The target, an Spx/MgsR family transcriptional regulator from Bacillota (possibly a single domain of it): MKALLIGYKSCSTCKKTEKFLEEKKIDYKFQDVKEEKPEKDQIKDLYEKSGLEIKKFFNTSGQIYRKLNLKDKLKDMTEDEKLDLLASDGMLLKRPILVYGDDVVVGRLNIEKYFEK

The starting design, an 86-residue minibinder: SERMRVINRAQRVAFRVLKRIGGEAADRLHRRIIRGIERLSDRDIETLRRIIERELGGRRPEDEEAAERRVFDELVALLRRRGLLQ

A model of the two together, with the target as the first chain:
């Protein structure tokens, strides 16, 4: 089974996750959010398969999130508007995200727990 | 881990059931369920795994929504018994 790891190639957390997957011998493909920006349909699928609330898909520690004052603005946006926003700039997307079969796992620590014995 | 796979499957079931219902109350319940699931003991996760396998292990397309609802109802009951749905 081949995993998909969505992230940003220069992000230290994403690099640590790649190293973890390689140490665990997990076959995976890396999708870079800038070079292969996730489209709206892909983000919607990630969200729906994850079972998580959509806010978990926002990179809340990023500069773009802060500059756009999204903490205050997201509560007034529809779910579809939030998906459009996430699709507009891959750097807004929380990373890394693992897709493994039907499972979608967000964040390095959760990905590591996913593969822990 | 088996724990994380069960958690992911249960979260997906709860998402699908609650999105079919819709509304602010369903969204609030969804967030509470997510938080509760993450706090279940390994023993309770094994109970949840068995419930999921019983209801969703076979494939009957016309029955899928009903099976998901039965899993959802059992999940809610479990969380309430553990005081994790607050």

The site spanned the target's Y47 to E53 stretch, where a helix runs into a loop, together with its E79, D102, D103, K113 and Y114. The binder met it with its N-terminus and helix 1, while helix 2 lay against the target's G51 to E53 loop. All structures here were computed, and each change in binding reflects how a structure prediction model rated that variant's interface, not a measurement. Each round edited the best binder so far, called the reference.

Round 1 changed R to L at position 5 and N to Y at position 8, helix 1 residues that had rested on target Y114 and D103 respectively. The variant ranked far lower than the reference and could not be placed reliably. A bulky ring may have fitted poorly beside target D103, but either edit could have been responsible.

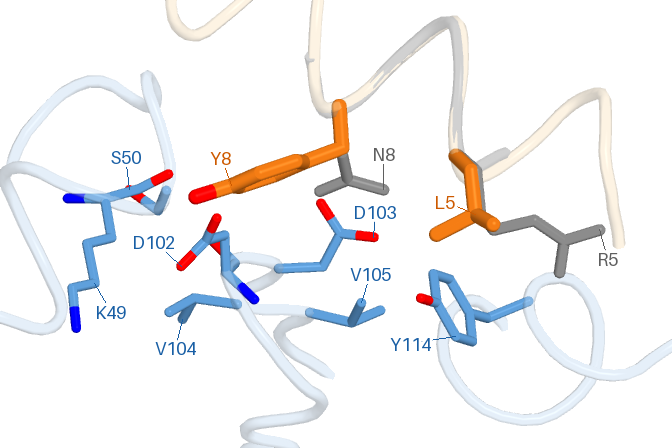
R to L at position 5 and N to Y at position 8, overlaid on the earlier pose near target D103 and Y114, with old side chains gray, new ones orange and target residues blue. Throughout, dashed lines are the polar contacts of just the one model drawn; only those that persist from model to model count as bonds in the text.

Round 2 changed R to L at position 12, F to M at 15, K to N at 19 and I to L at 34. Binder R12 and K19 had formed salt bridges with target D103 and E79, binder F15 had covered target Y47, E48 and G51, and binder I34 had touched target L52. This design ranked far lower. It moved to another patch, around target I64, K67 and L68, perhaps because the charge pairs that located it were gone.

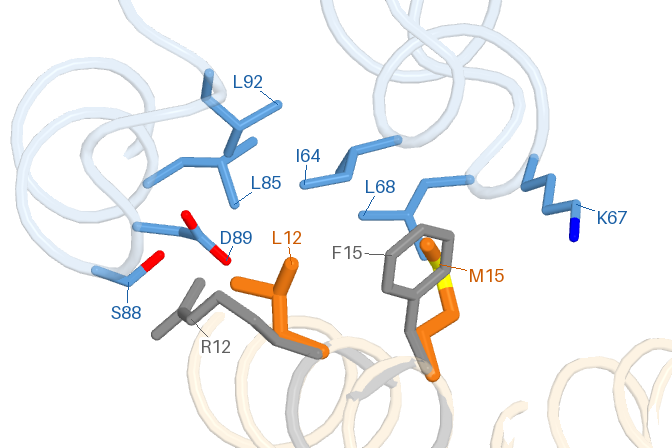
R to L at position 12 and F to M at 15 near target I64, K67 and L68, with the old binder overlaid on the new pose.

Round 3 changed I to R at position 21, a helix 1 residue with no lasting target contact. The result ranked higher and became the reference. The arginine made no lasting contact either, so contacts do not explain the gain.

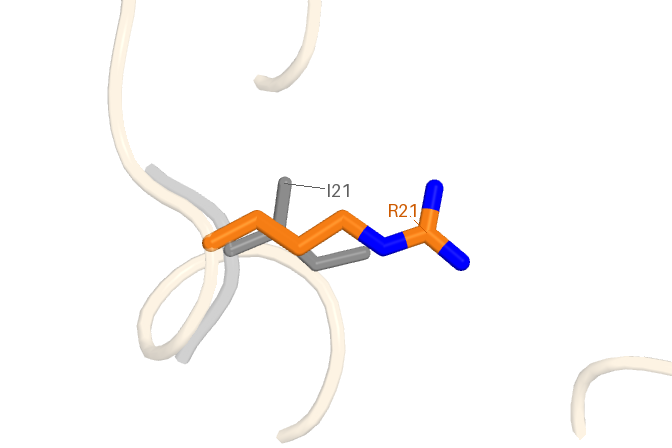
I to R at position 21, with no target residue near enough to draw.

Round 4 changed R to Y at position 12 and K to T at 19. Besides their salt bridges, the old residues had hydrogen-bonded to the target's D102 backbone and Y47 respectively. The pair ranked far lower, with no dependable binding arrangement. Neither replacement is positively charged, which probably mattered opposite acidic partners.

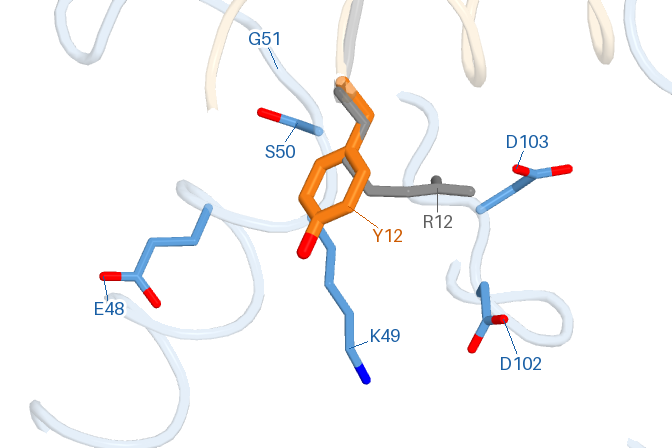
R to Y at position 12, overlaid on the earlier pose near target K49, D102 and D103.

Round 5 changed R to H at position 5, N to R at 8, R to M at 12 and H to A at 30. The first three had lain by target Y114, D102 and D103, while binder H30 in helix 2 had hydrogen-bonded to the target's G51 backbone. The variant ranked far lower, and its placement was uncertain. An arginine at position 8 apparently could not make up for what was removed.

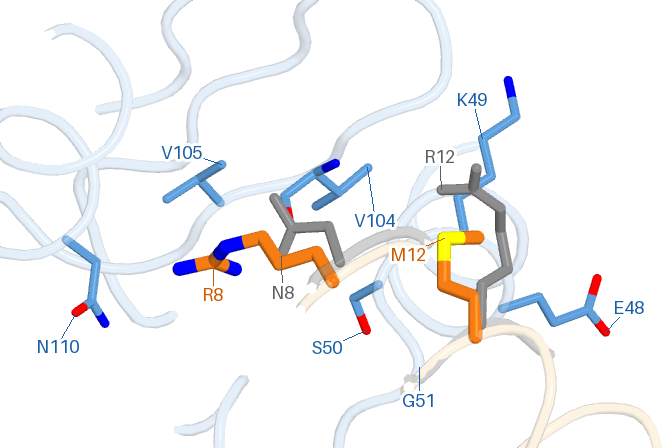
R to M at position 12 and N to R at 8, overlaid on the earlier pose near target K49, S50 and V104.

Round 6 changed S to A at position 1, F to L at 15, H to F at 30 and I to V at 34. Binder S1 had hydrogen-bonded to the target backbone at K113, Y114 and E116, and the others had lined target Y47 to L52. Together the edits ranked far lower, leaving no clear pose. Losing side-chain hydrogen bonding at positions 1 and 30 may have contributed.

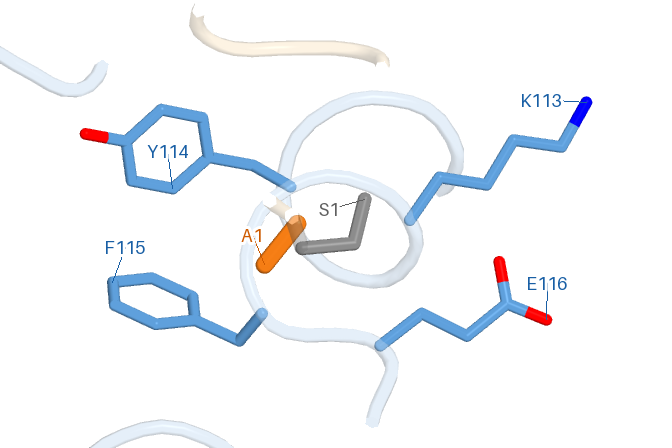
S to A at position 1 beside target K113, Y114 and E116.

Round 7 changed only S to D at position 1, the residue bonded to the backbone near the target's C-terminus. It ranked far lower, and the model could not settle the binder in place. Aspartate's side chain normally cannot donate a hydrogen bond as serine's does, and its charge may also have been unwelcome near target E116.

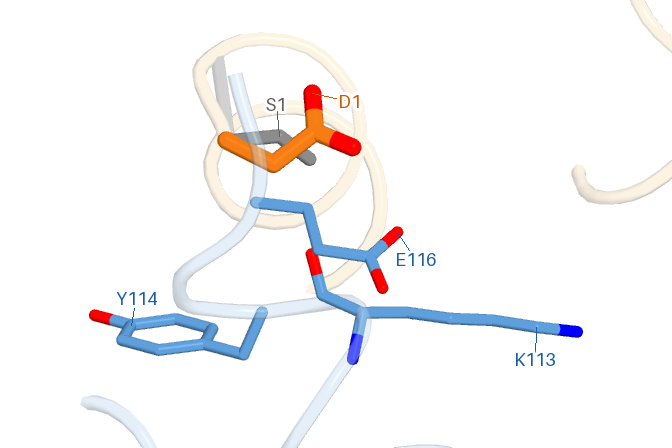
S to D at position 1 beside target K113, Y114 and E116.

Round 8 changed R to Y at position 5 and R to F at 31, arginines that had leaned on target Y114 and E53. The design ranked far lower and had no trustworthy pose. One possible cause was the loss of positive charge beside target E53.

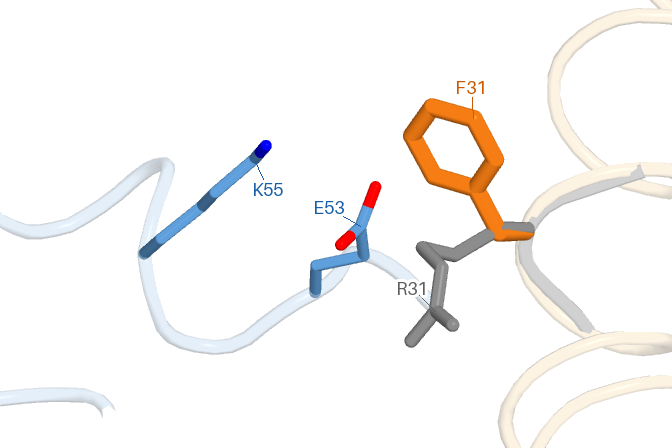
R to F at position 31, overlaid on the earlier pose near target E53 and K55.

Round 9 changed R to E at position 35 in helix 2 and R to A at 69 in helix 4. Neither arginine had touched the target consistently. This pair ranked higher, and both edits were carried forward. The new residues also lacked steady contacts, leaving the cause open.

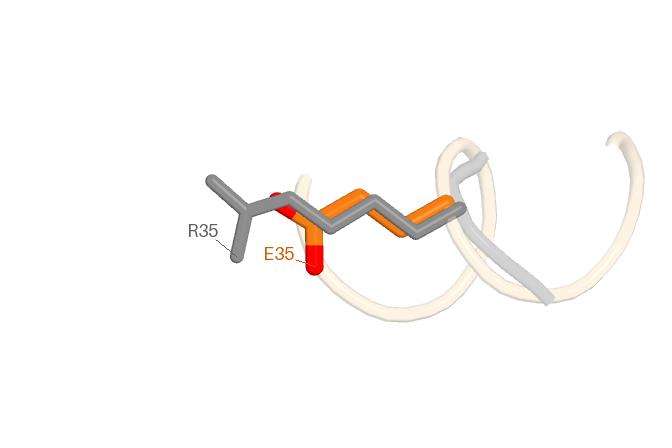
R to E at position 35, with no target residue in drawing range.

Round 10 changed R to Q at position 12, F to Y at 15, H to E at 30 and R to Y at 31. The originals had engaged the target's D102, D103 and Y47 to E53 stretch. The variant ranked far lower, without a convincing docked position. Removing two positive charges and adding a negative one probably suited this acidic surface poorly.

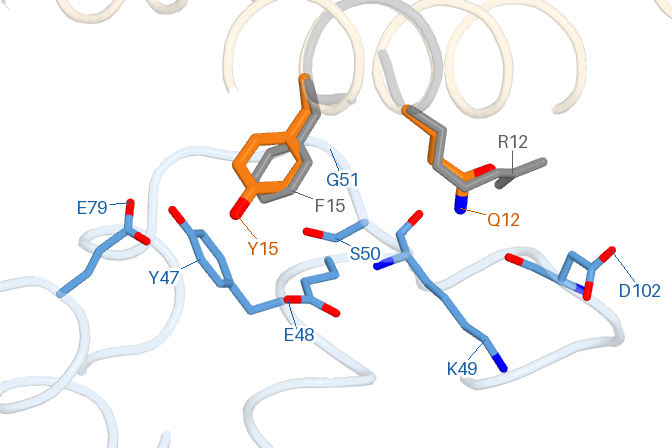
R to Q at position 12 and F to Y at 15, overlaid on the earlier pose near target Y47, E48 and D102.

Round 11 changed I to Q at position 7, a helix 1 residue without a regular target partner. It ranked about level with the reference and was not kept. The glutamine found no partner either, and a new contact between binder M4 and target N110 brought no evident benefit.

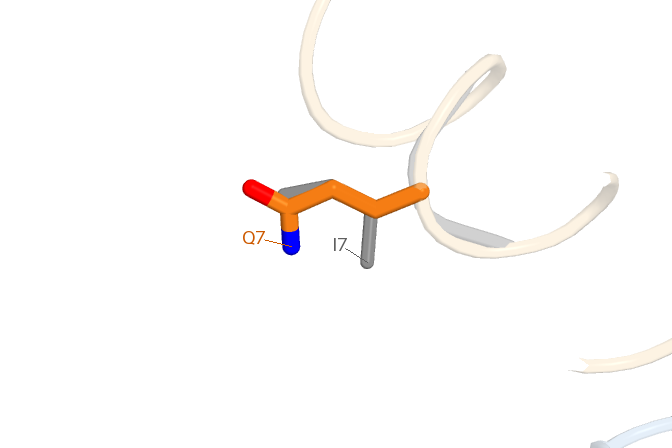
I to Q at position 7, with no target residue close enough to show.

Round 12 changed F to K at position 15, where the ring had lain across target Y47, E48 and G51. This edit ranked far lower. The lysine hydrogen-bonded to target Y47, S50 and L52, but binder R12 lost its salt bridge, and binder S1 and K19 lost hydrogen bonds to target K113 and Y47. The flat ring may have held helix 1 where those other bonds could form.

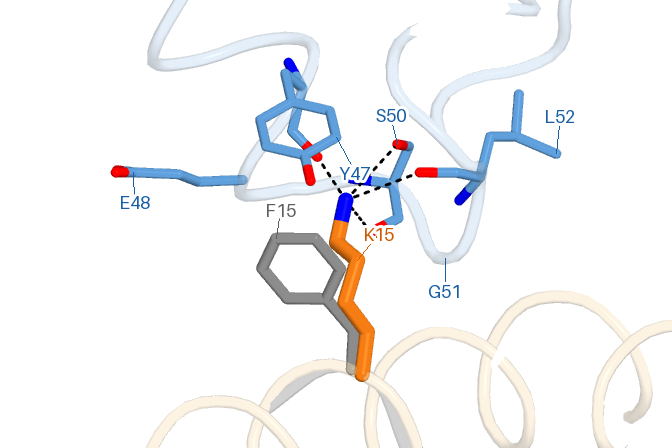
F to K at position 15 among target Y47, S50, G51 and L52.

Round 13 changed M to Y at position 4, Q to G at 11, R to I at 21 and A to R at 69. Binder M4 had rested on target K113 and Y114, and binder Q11 on target G51, while the other two had no steady contacts. The combination ranked far lower and yielded no reliable pose. It undid two retained edits and put flexible glycine in a helix, so several causes were plausible.

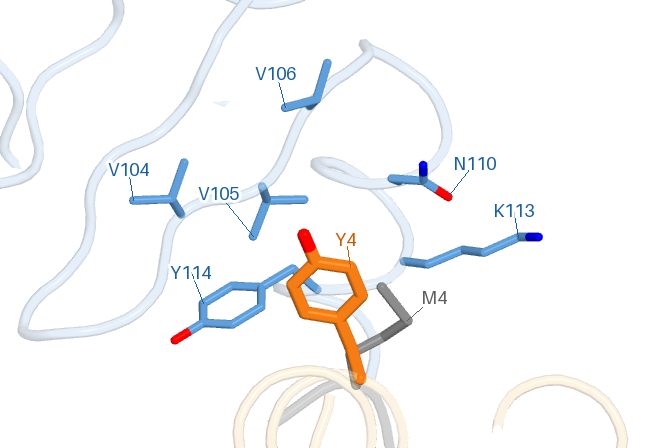
M to Y at position 4, overlaid on the earlier pose near target N110, K113 and Y114.

Round 14 changed Q to N at position 11, R to E at 12, K to L at 19 and R to H at 31, whose target partners had included G51, D103, E79 and E53 respectively. It ranked far lower, with the binder's location unresolved. Glutamate at position 12 would likely repel target D102 and D103.

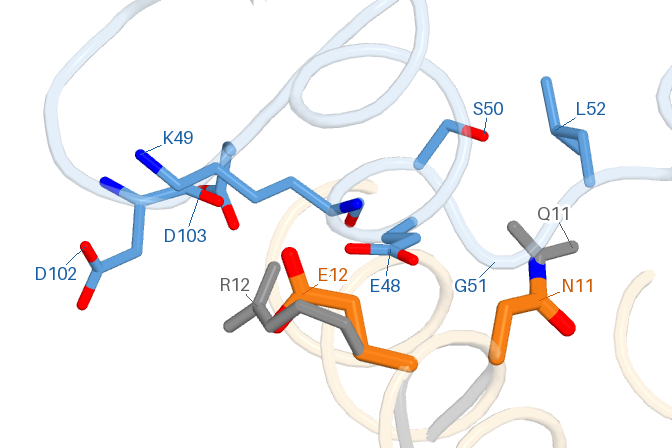
R to E at position 12 and Q to N at 11, overlaid on the earlier pose near target G51, D102 and D103.

Round 15 changed R to K at position 5, N to D at 8, Q to G at 11 and R to H at 31. Binder N8 had grazed target S50 and the D103 to V105 strand, and the others had met target Y114, G51 and E53. The design ranked far lower, and no firm pose emerged. An acid beside target D103, or a helix loosened by glycine, might explain it.

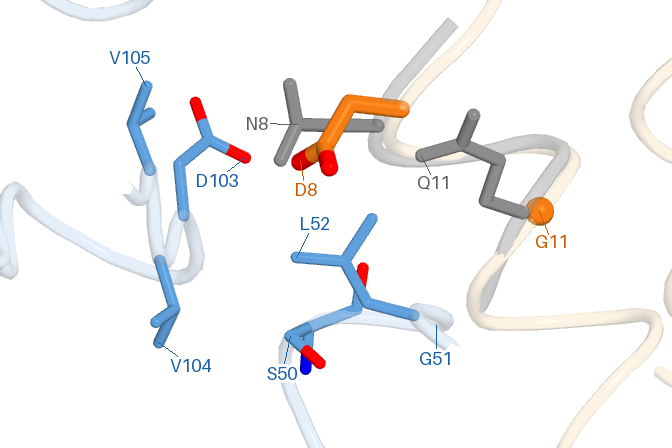
N to D at position 8 and Q to G at 11 near target G51, D103 and V105.

Round 16 changed F to Q at position 15, I to L at 33 in helix 2, R to A at 50 in helix 3 and P to S at 61 in a loop. Only the phenylalanine had held steady contacts, with target Y47, E48 and G51. This set ranked far lower and could not be docked with confidence. Given round 12, losing the ring was the likeliest cause.

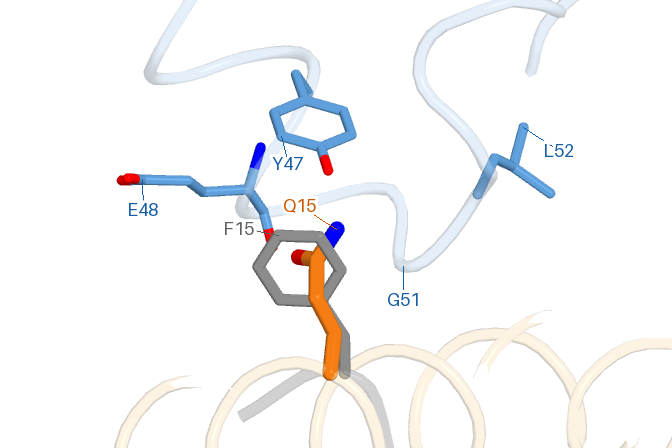
F to Q at position 15 beside target Y47, E48 and G51.

Round 17 changed Q to N at position 11, I to A at 33, R to A at 50 and F to L at 72 in helix 4. Only the glutamine had consistently touched the target, at G51. The variant ranked higher and became the reference. The asparagine kept that contact, and binder E35 now sat near the like-charged target E53. Neither observation explains the gain, and no single edit can take the credit.

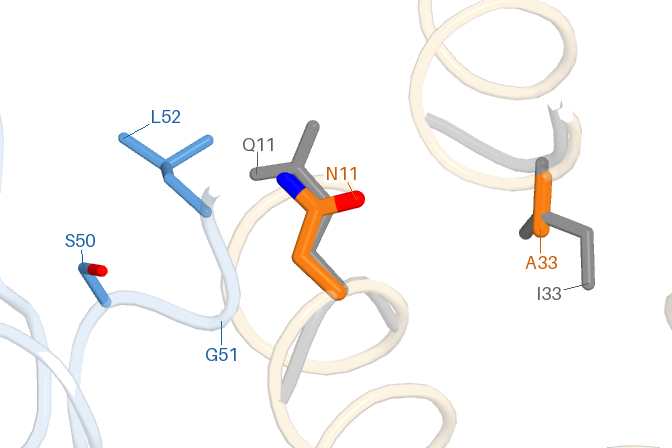
Q to N at position 11 and I to A at 33, with target S50, G51 and L52.

Round 18 changed N to D at position 8 and R to K at 31, which had sat against target D103 and E53. The pair ranked far lower, with no secure placement. Since lysine preserves arginine's charge, repulsion between binder D8 and target D103 seemed the likelier reason, consistent with round 15, though neither edit was tested alone.

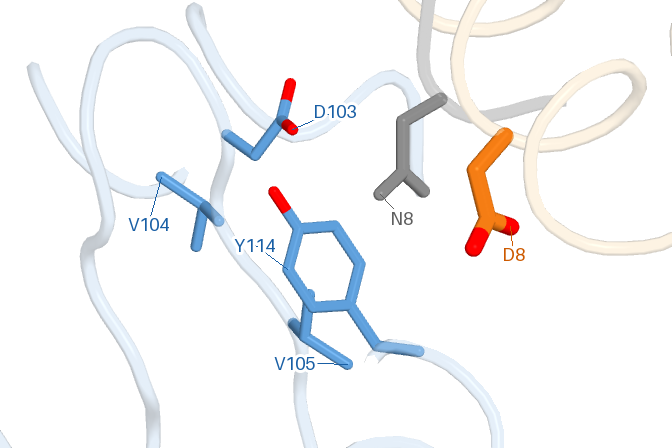
N to D at position 8 near target D103, V104, V105 and Y114.

The best design came from round 17 and ranked far higher than the start. It carried R21, E35, A69, N11, A33, A50 and L72 in this sequence: SERMRVINRANRVAFRVLKRRGGEAADRLHRRAIEGIERLSDRDIETLRAIIERELGGRRPEDEEAAEARVLDELVALLRRRGLLQ

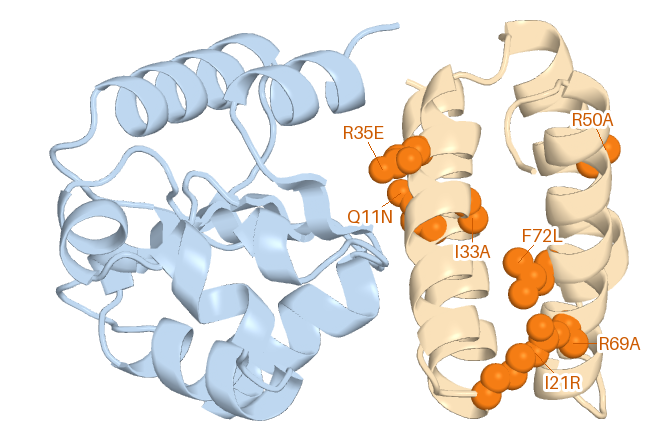
The final complex, with the target pale blue, the binder pale orange and side chains that differ from the start as orange spheres.

The predictions favor a binder whose helix 1 offers positive side chains to the target's acids, with R12 against target D102 and D103, and K19 against target E79 and Y47. They also favor a phenylalanine ring at position 15 over target Y47, E48 and G51, and a small hydrogen-bonding serine at position 1 against the target's C-terminal backbone. Only these last two interface positions were tested singly, so the other preferences are less certain.

Around them, the favored binder kept long M4 and R5 side chains on target Y114, neutral N8 by target D103, and an amide at position 11 on target G51. Its H30 hydrogen-bonded to the target's G51 backbone, its positive R31 met target E53, and its hydrophobic I34 met target L52. The predictions argue against acids at positions 1, 8 and 12, removing the salt bridges, or replacing the ring at 15. Every gain in predicted binding came with the interface chemistry largely preserved and most or all of the edits lying outside it.